Scientist: How does a small protein grip an exposed strand edge, which needs backbone hydrogen bonds, while also covering the mixture of greasy and charged side chains beside it? That is the problem posed by this acyl-CoA thioesterase from Balneolaceae.

The target sequence is: MIQFPDRQPIISSTHTLRSRYGETDQMGYVYYGRYPEFFEVARTEMMRDAGLTYRKLEEDGFMLPVISMEIDYRKPVLYDEEMQIEVMLFDRPHIKLHTYYRITTSRSSKPHVNGKVTLCFVDAETRKPVEAPNALIERIRKE

The starting binder, a 64-residue miniprotein, is: RNALAHAGFSVSFEFKLGPGGARIRISVVADDDDEKTKKIFLSEAEKYYKDFEKFFKKALKIFF

This is the structural model for those sequences.
Amino acid sequence: MIQFPDRQPIISSTHTLRSRYGETDQMGYVYYGRYPEFFEVARTEMMRDAGLTYRKLEEDGFMLPVISMEIDYRKPVLYDEEMQIEVMLFDRPHIKLHTYYRITTSRSSKPHVNGKVTLCFVDAETRKPVEAPNALIERIRKE
Amino acid sequence: RNALAHAGFSVSFEFKLGPGGARIRISVVADDDDEKTKKIFLSEAEKYYKDFEKFFKKALKIFF
């Protein structure tokens, strides 16, 4: 199970999505393989709000590949159900970006799904891990 | 038995560099500690491997 840091996140944003496309099993549940896409959407919007889009990173000569993912499936989300996807950052990134996720619906006060996705900042030319760009770090520090 | 259609399990995917090259390690842990149940959960996660693999394609291209 994912261990969330026992402290307040330095960034927390929440994104609302309605599951619309679902390869549903005979139970009518959102396909378990869809949740990483929901995490990606939430992470992308969090980074956009911080002023550092994936496009801008790539234009600046960086890549940010996923190198690890953990998912706790506690309670299924139903087809066409509205989700609240909280994305959290607990630490200022260095070489790695550690992101945490909670997915809730109106049916429960407890999360349906928890996530942890670890990404790595990489120089696109050398293909070596590098420190997170200063622009991203400065946005996180202001909060 | 389709244990992944129920709740109460966790899946972990890690990009690994080893002597034989790059790979993605898959781990599945269920709330039930029964060894038979753990093996069933692991095989279910392997069914979904293709859907998770795409999130590691960029890492494979960079470090491979």

Colleague: The structures and binding outcomes here are all predictions, with no measurements behind them. The binder's first strand pairs with the target's strand from I67 to Y73, its opening loop meets the target's Y32, and its helix lies alongside.

Scientist: The first trial is S10T. The binder's S10, on the pairing strand, hydrogen-bonds to and rests against the target's D72. Does this replacement weaken binding?

Colleague: Not weaker, just equivalent in the prediction, so the starting design stays. Threonine keeps the hydroxyl and both interactions, while the binder's F9 loses a backbone hydrogen bond to the target's R74.

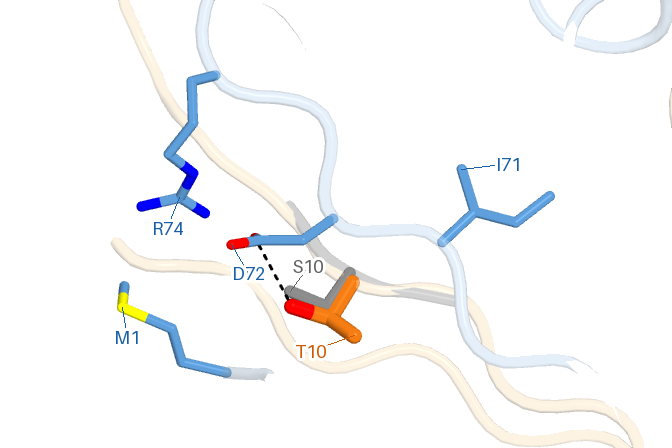
S10T near the target's D72 and R74, with the old side chain gray, the new one orange and target residues blue. Only one of the repeated predictions is pictured each time, with dashes for its possible hydrogen bonds; some don't hold up in repeat predictions, and the text doesn't count them.

Scientist: Take H6F with F9W. The binder's H6, in the loop, makes a backbone hydrogen bond to the target's Y32, and F9 lies against the target's Y32 and Y73. Is this worth synthesizing for tighter binding?

Colleague: Likely yes. It is predicted to bind better and becomes the best design so far. F6 trades that hydrogen bond for packing on the target's D25, M27 and Y29, while W9 keeps both tyrosines. Extra aromatic surface may help, though neither replacement can be credited alone.

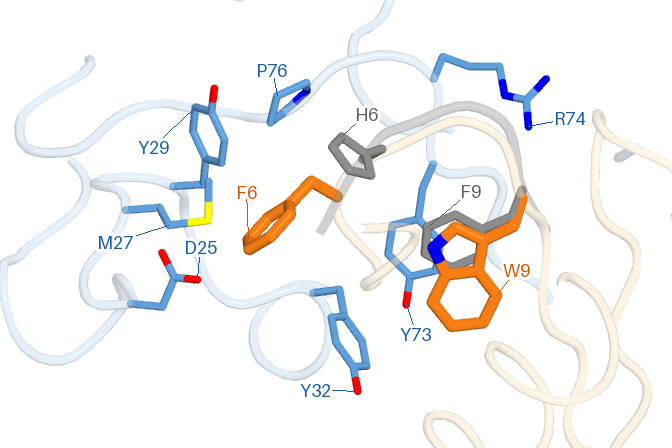
H6F and F9W with the target's M27, Y29, Y32 and Y73.

Scientist: Now N2R, V11T, D31E and F63L. The binder's V11 pairs with the target's I71 and touches Y73, and D31 forms a salt bridge with the target's R74. N2 grazes the target's M27, and F63 its V122 and R127. Does this outperform the best design so far?

Colleague: No, it is predicted to underperform badly, with no reliable bound structure. Threonine might put a hydroxyl where a nonpolar group belongs, but any of the replacements could be responsible.

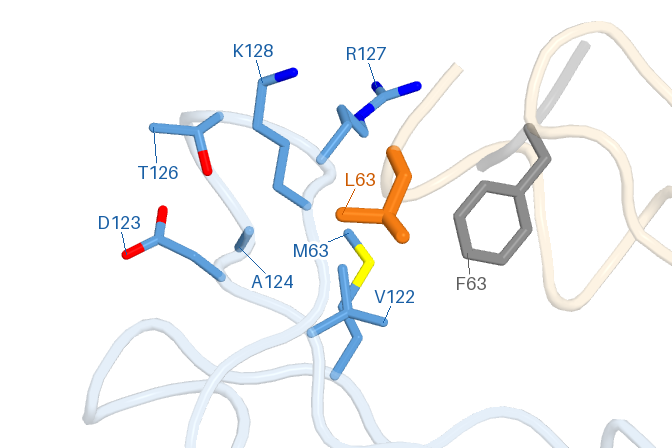
F63L, laid onto the earlier design's pose, near the target's V122 and R127.

Scientist: The binder's G8 shares a backbone hydrogen bond with the target's Y73, and D51, on the helix, hydrogen-bonds to the target's Y31. Tag G8P with D51E as better, worse or tie.

Colleague: Worse, as modelled. P8 only brushes the target's Y73 and R74, and E51 rests on its Y31 and G33. Both hydrogen bonds disappear, but whether that causes the decline is unclear.

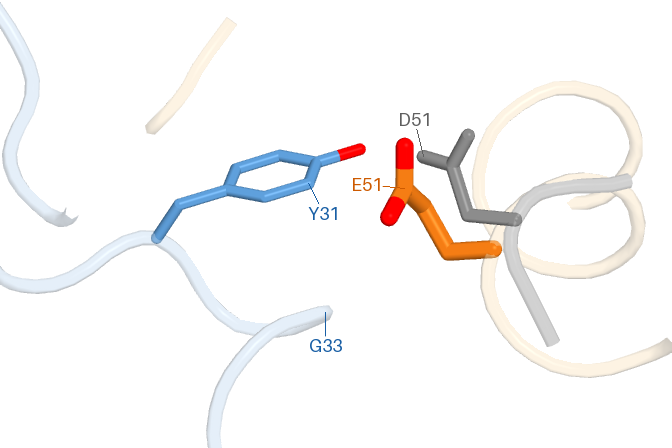
D51E beside the target's Y31 and G33.

Scientist: True or false: S10W, replacing the binder's serine that bonds to the target's D72, strengthens binding.

Colleague: False; predicted binding weakens. Tryptophan spreads over the target's M1, E70 and D72 without the hydrogen bond, and the binder's W9 loses the target's Y32. A bulky ring seems to suit this acidic spot less than a small hydroxyl does.

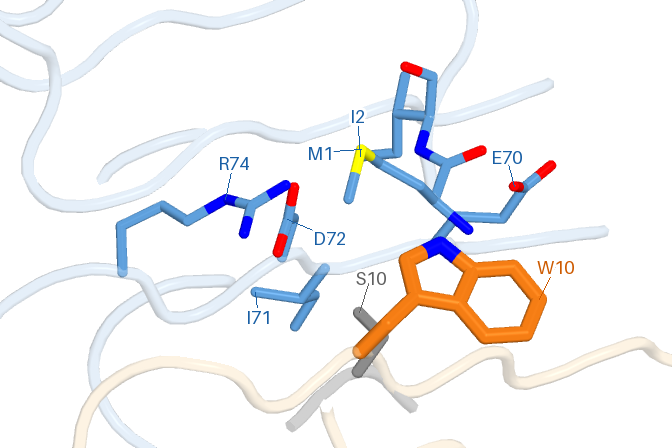
S10W with the target's M1, E70 and D72.

Scientist: Consider G8P, Y48L, F55Y and K58Q. The binder's G8 bonds to the target's Y73. On the helix, Y48 touches the target's Y32, F55 its P36, E37 and M69, and K58 its P65 and, through a salt bridge, its E58. Is this a weaker binder?

Colleague: Stronger, in fact, by prediction, and all these replacements carry forward. P8 rests on the target's R74, and L48 nestles among its Y31, Y32 and Y73. Y55 adds a hydrogen bond to the backbone of the target's E37, and Q58 stays on its P65. Salt bridges from the binder's positions 31, 54 and 58 vanish, so better packing may outweigh them.

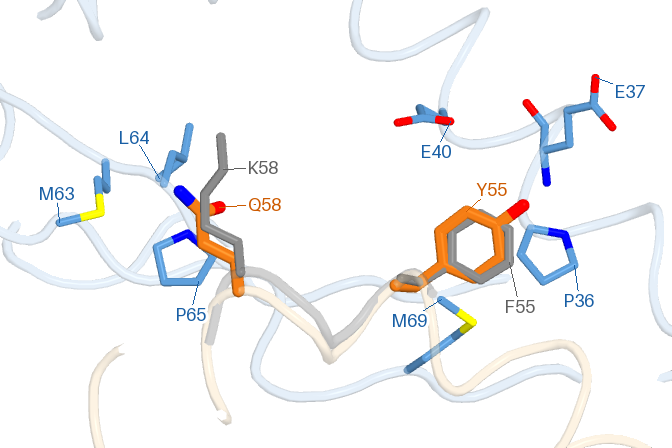
F55Y and K58Q with the target's P36, E37, P65 and M69.

Scientist: What about F6I, S10F and V11M? The binder's F6 lies on the target's Y29, S10 bonds to its D72, and V11 pairs with its I71. Worth making?

Colleague: No, it is expected to bind far worse, and no convincing pose emerges. Losing the hydroxyl and enlarging neighboring strand residues may disrupt the pairing, though the individual effects are unknown.

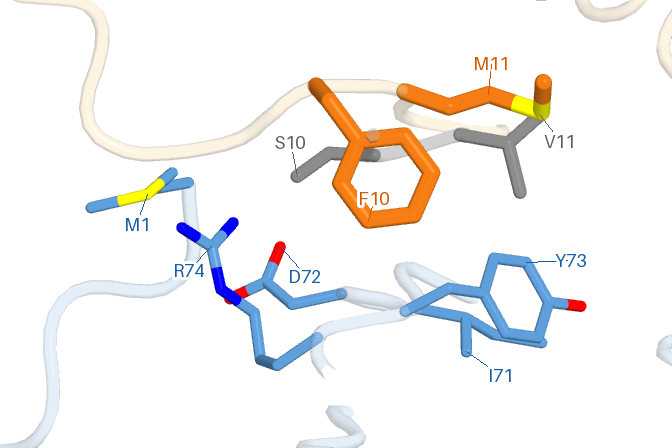
S10F and V11M, laid onto the earlier design's pose, near the target's I71 and D72.

Scientist: The binder's V11 pairs with the target's I71, and I62, near the helix's end, sits among the target's M63, P65, V122 and R127. Does V11Y with I62Y beat the best design so far?

Colleague: It falls far short in the prediction, again without a dependable pose. Either tyrosine could be too large for the space a compact, branched side chain occupied.

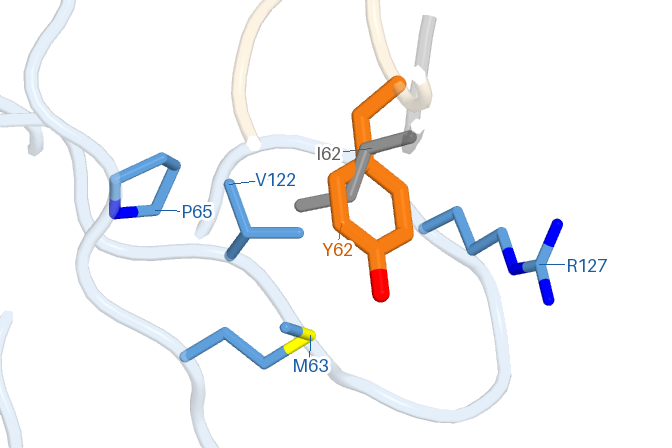
I62Y with the target's M63, P65, V122 and R127.

Scientist: Next come V11I, S12K, E44M and D51E. The binder's V11 pairs with the target's I71, S12 skims its M69 and E70, E44 has no steady partner, and D51 bonds to its Y31. Better, worse or tie?

Colleague: A predicted tie, so none is kept. I11 preserves the pairing, K12 reaches the target's E70, and M44 its Y32. E51 touches the target's Y31 without the hydrogen bond. Salt bridges to the target's R74 and E37 return, yet the added contacts bring no net gain.

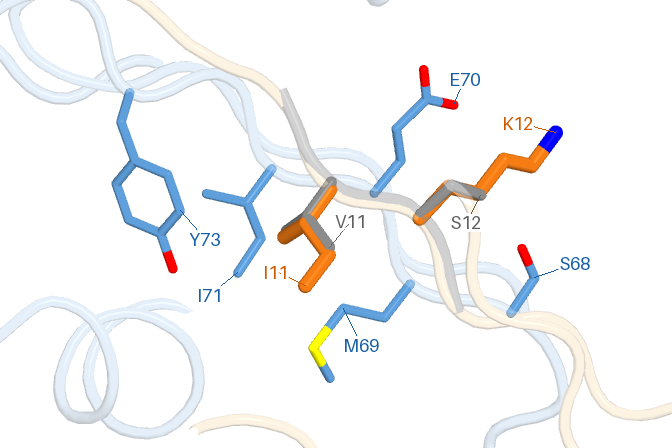
V11I and S12K with the target's E70 and I71.

Scientist: The binder's S10 still bonds to the target's D72. True or false: S10T strengthens binding in the current design.

Colleague: True, predicted binding improves, and T10 stays. It retains the target's D72 and adds a hydrogen bond to the backbone of its M1. That bond was absent when the same replacement tied earlier, suggesting that the benefit depends on the surrounding design.

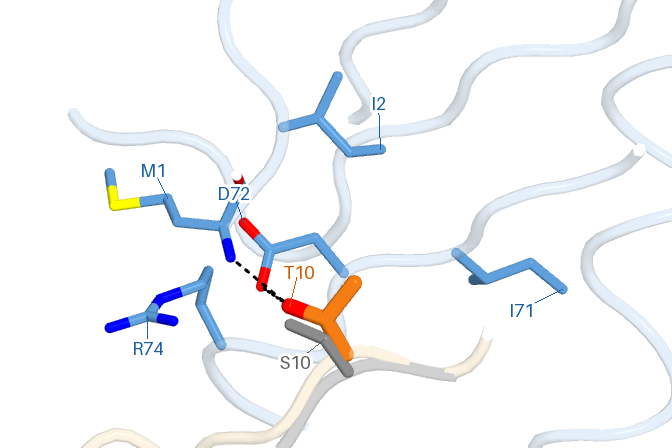
S10T with the target's M1 and D72.

Scientist: The binder's R1 touches the target's Y31, and W9 lies against its Y32 and Y73. Do R1Y and W9K together weaken binding?

Colleague: Yes, the modelled binding is much weaker. Y1 finds no steady partner. K9 keeps the backbone pairing and touches the target's Y73 but loses its Y32, and the binder's L48 loses the target's Y31 and Y73. Lysine probably cannot fill this aromatic cluster as a ring does, although Y1 may contribute.

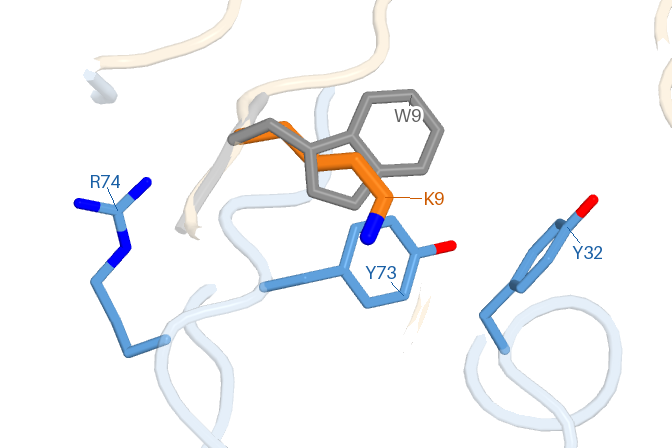
W9K with the target's Y32, Y73 and R74.

Scientist: The binder's V11 pairs with and packs against the target's I71, while D31 hardly reaches its R74. Would V11I with D31E be worth synthesizing?

Colleague: No, it is predicted to bind worse. I11 gains the target's Y73, and E31 forms a salt bridge with its R74. Those look favorable, so the contacts leave this result unexplained.

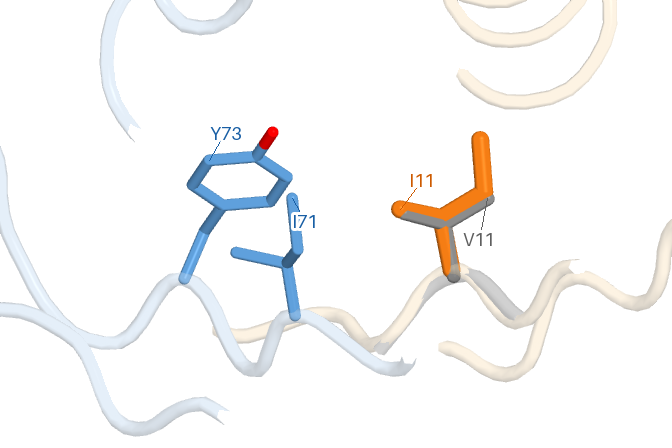
V11I beside the target's I71 and Y73.

Scientist: Then Y55M with I62M. The binder's Y55 covers the target's P36 and M69 and bonds to the backbone of its E37. I62 touches the target's M63, P65 and R127. Is it correct that this outperforms the best design so far?

Colleague: Incorrect; it is predicted to underperform. M55 touches the target's V66 and M69, giving up P36 and the hydrogen bond, while M62 exchanges the target's R127 for V122. Flexible methionines may hold the helix less firmly.

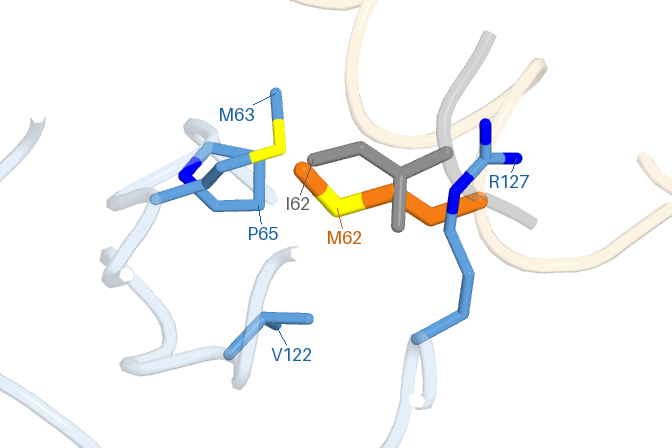
I62M with the target's M63, P65, V122 and R127.

Scientist: The binder's T10 bonds to the target's M1 and D72, S12 skims its M69 and E70, and F63 rests on its V122 and P129. How would you tag T10K, S12F and F63M together?

Colleague: Worse, by a large predicted margin. K10 forms a salt bridge with the target's E70 but loses threonine's hydrogen bonds. F12 touches that same glutamate, and M63 merely grazes the target's R127. The new charge pair apparently cannot offset the losses on strand and helix.

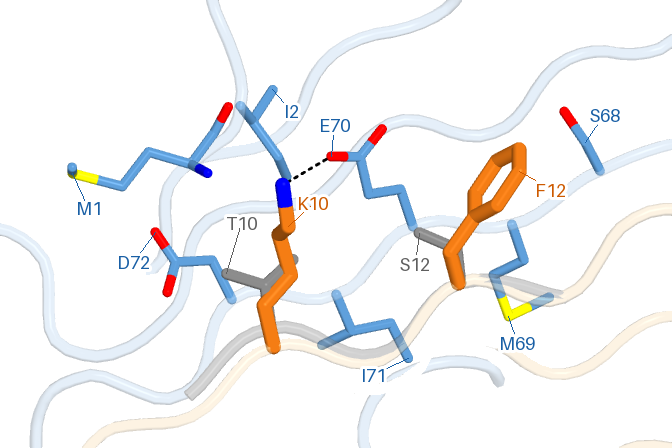
T10K and S12F with the target's M1, E70 and D72.

Scientist: The binder's R1 touches the target's Y31, and K61 only brushes its R127. True or false: R1Q with K61T strengthens binding.

Colleague: False; predicted binding is essentially unchanged, and neither is kept. Q1 has no steady contact, and T61 remains marginal. Both positions seem peripheral, which points toward W9K as the costlier half of the earlier pair with R1Y.

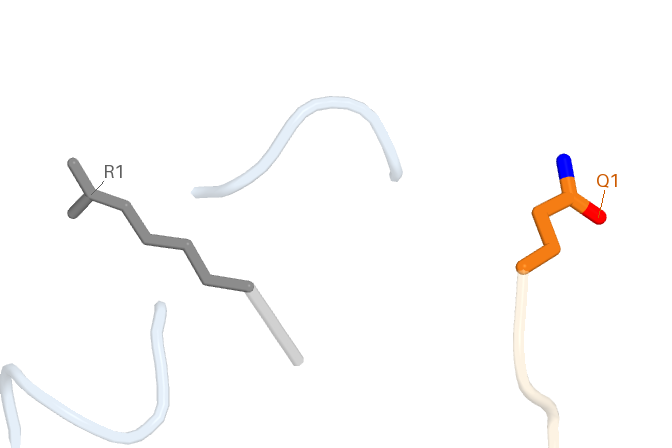
R1Q, with the old binder laid onto the new pose and no target residue close enough to draw.

Scientist: The binder's F13 pairs through its backbone with the target's M69, and Q58 rests on the target's P65. Might F13L with Q58E make a weaker binder?

Colleague: Yes, weaker in the prediction. Both contacts survive, though the binder's L48 loses the target's Y73. Altered packing inside the binder or the added negative charge could matter, but the contacts do not settle it.

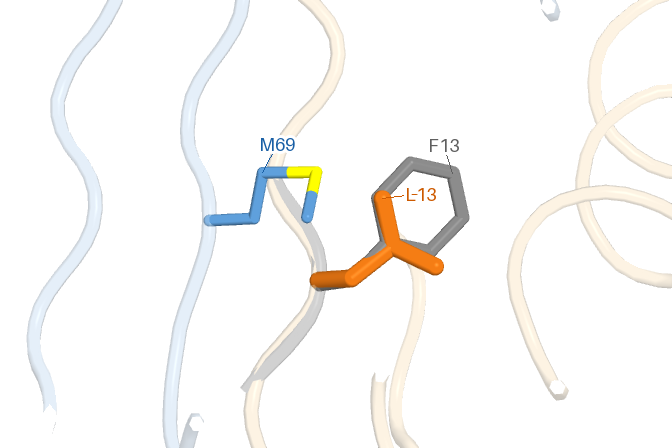
F13L beside the target's M69.

Scientist: The binder's F15 pairs with and packs against the target's I67, and D51 bonds to its Y31. Is F15V with D51E worth making?

Colleague: Likely so; it is predicted to bind better, and both carry forward. V15 keeps its hold on the target's I67, and E51 touches its Y31 without a hydrogen bond. Valine's preference for strands may help. D51E has now accompanied a loss, a tie and a gain, so its own effect is uncertain.

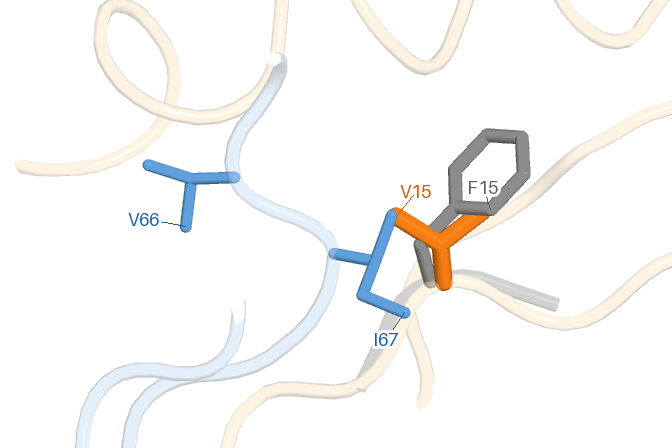
F15V with the target's V66 and I67.

Scientist: The binder's L48 touches the target's Y32 and Y73, and Q58 its P65. Does L48F with Q58E outperform the best design so far?

Colleague: No, it is computed to bind worse. F48 keeps only the target's Y32, E58 stays on its P65, and the binder's T10 loses the target's M1. The ring may fit less well than leucine, but Q58E also appeared in an earlier decline.

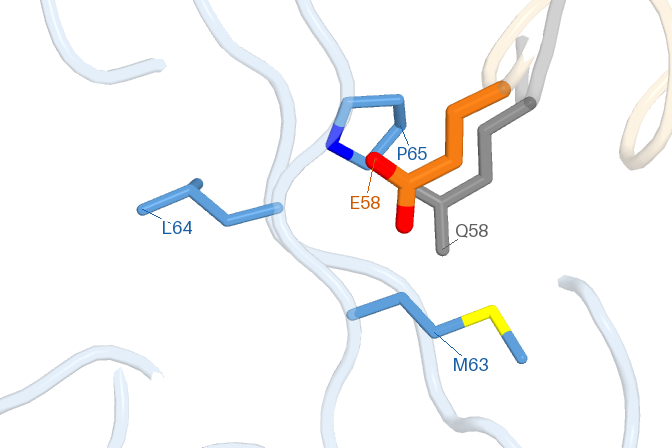
Q58E with the target's M63, L64 and P65.

Scientist: Take S12K, I40Y and F52V. The binder's S12 skims the target's M69 and E70, I40 has no steady partner, and F52 touches the target's G33, P36 and I71. Better, worse or tie?

Colleague: Better, as predicted, and all are kept. K12 lies against the target's E70, the binder's Y40 has no steady contact, and V52 touches only the target's P36. The binder's Y55 loses its hydrogen bond but gains the target's E40, while F56 gains its M69. The smaller valine may let the helix settle differently, though no replacement is isolated.

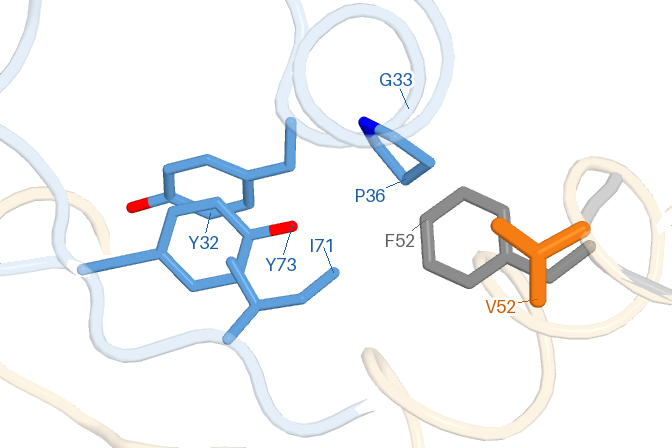
F52V with the target's G33, P36 and I71.

Scientist: Which design comes out best overall?

Colleague: That last one, predicted to bind far better than the start, with a confidently modelled interface. It carries H6F, G8P, F9W, S10T, S12K, F15V, I40Y, Y48L, D51E, F52V, F55Y and K58Q.

Its sequence is: RNALAFAPWTVKFEVKLGPGGARIRISVVADDDDEKTKKYFLSEAEKLYKEVEKYFKQALKIFF

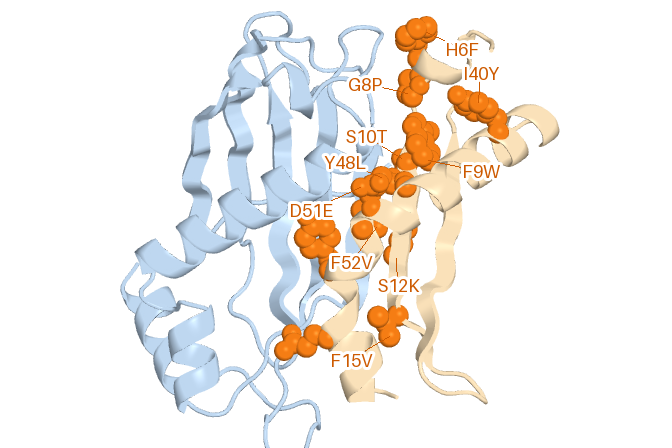
The final complex, with the target pale blue, the binder pale orange and side chains that differ from the start as orange spheres.

Scientist: So what does this target want from a binder?

Colleague: The predictions favor backbone pairing from binder positions 9, 11, 13 and 15 to the target's Y73, I71, M69 and I67. They favor aromatics at 6 and 9 against the target's tyrosines, and compact valines at 11 and 15. The clearest evidence is for a small hydroxyl side chain at 10, facing the target's D72.

On the binder's helix, they favor leucine at 48, valine at 52, aromatics at 55 and 56 over the target's M69, neutral glutamine at 58, and isoleucine at 62 by the target's M63 and P65. Most of these preferences rest on grouped replacements or on positions left unchanged. The predictions argue against bulk at binder position 10 and, more tentatively, against large side chains at 11 and 62, lysine at 9 and glutamate at 58. Extra salt bridges did not reliably improve predicted binding.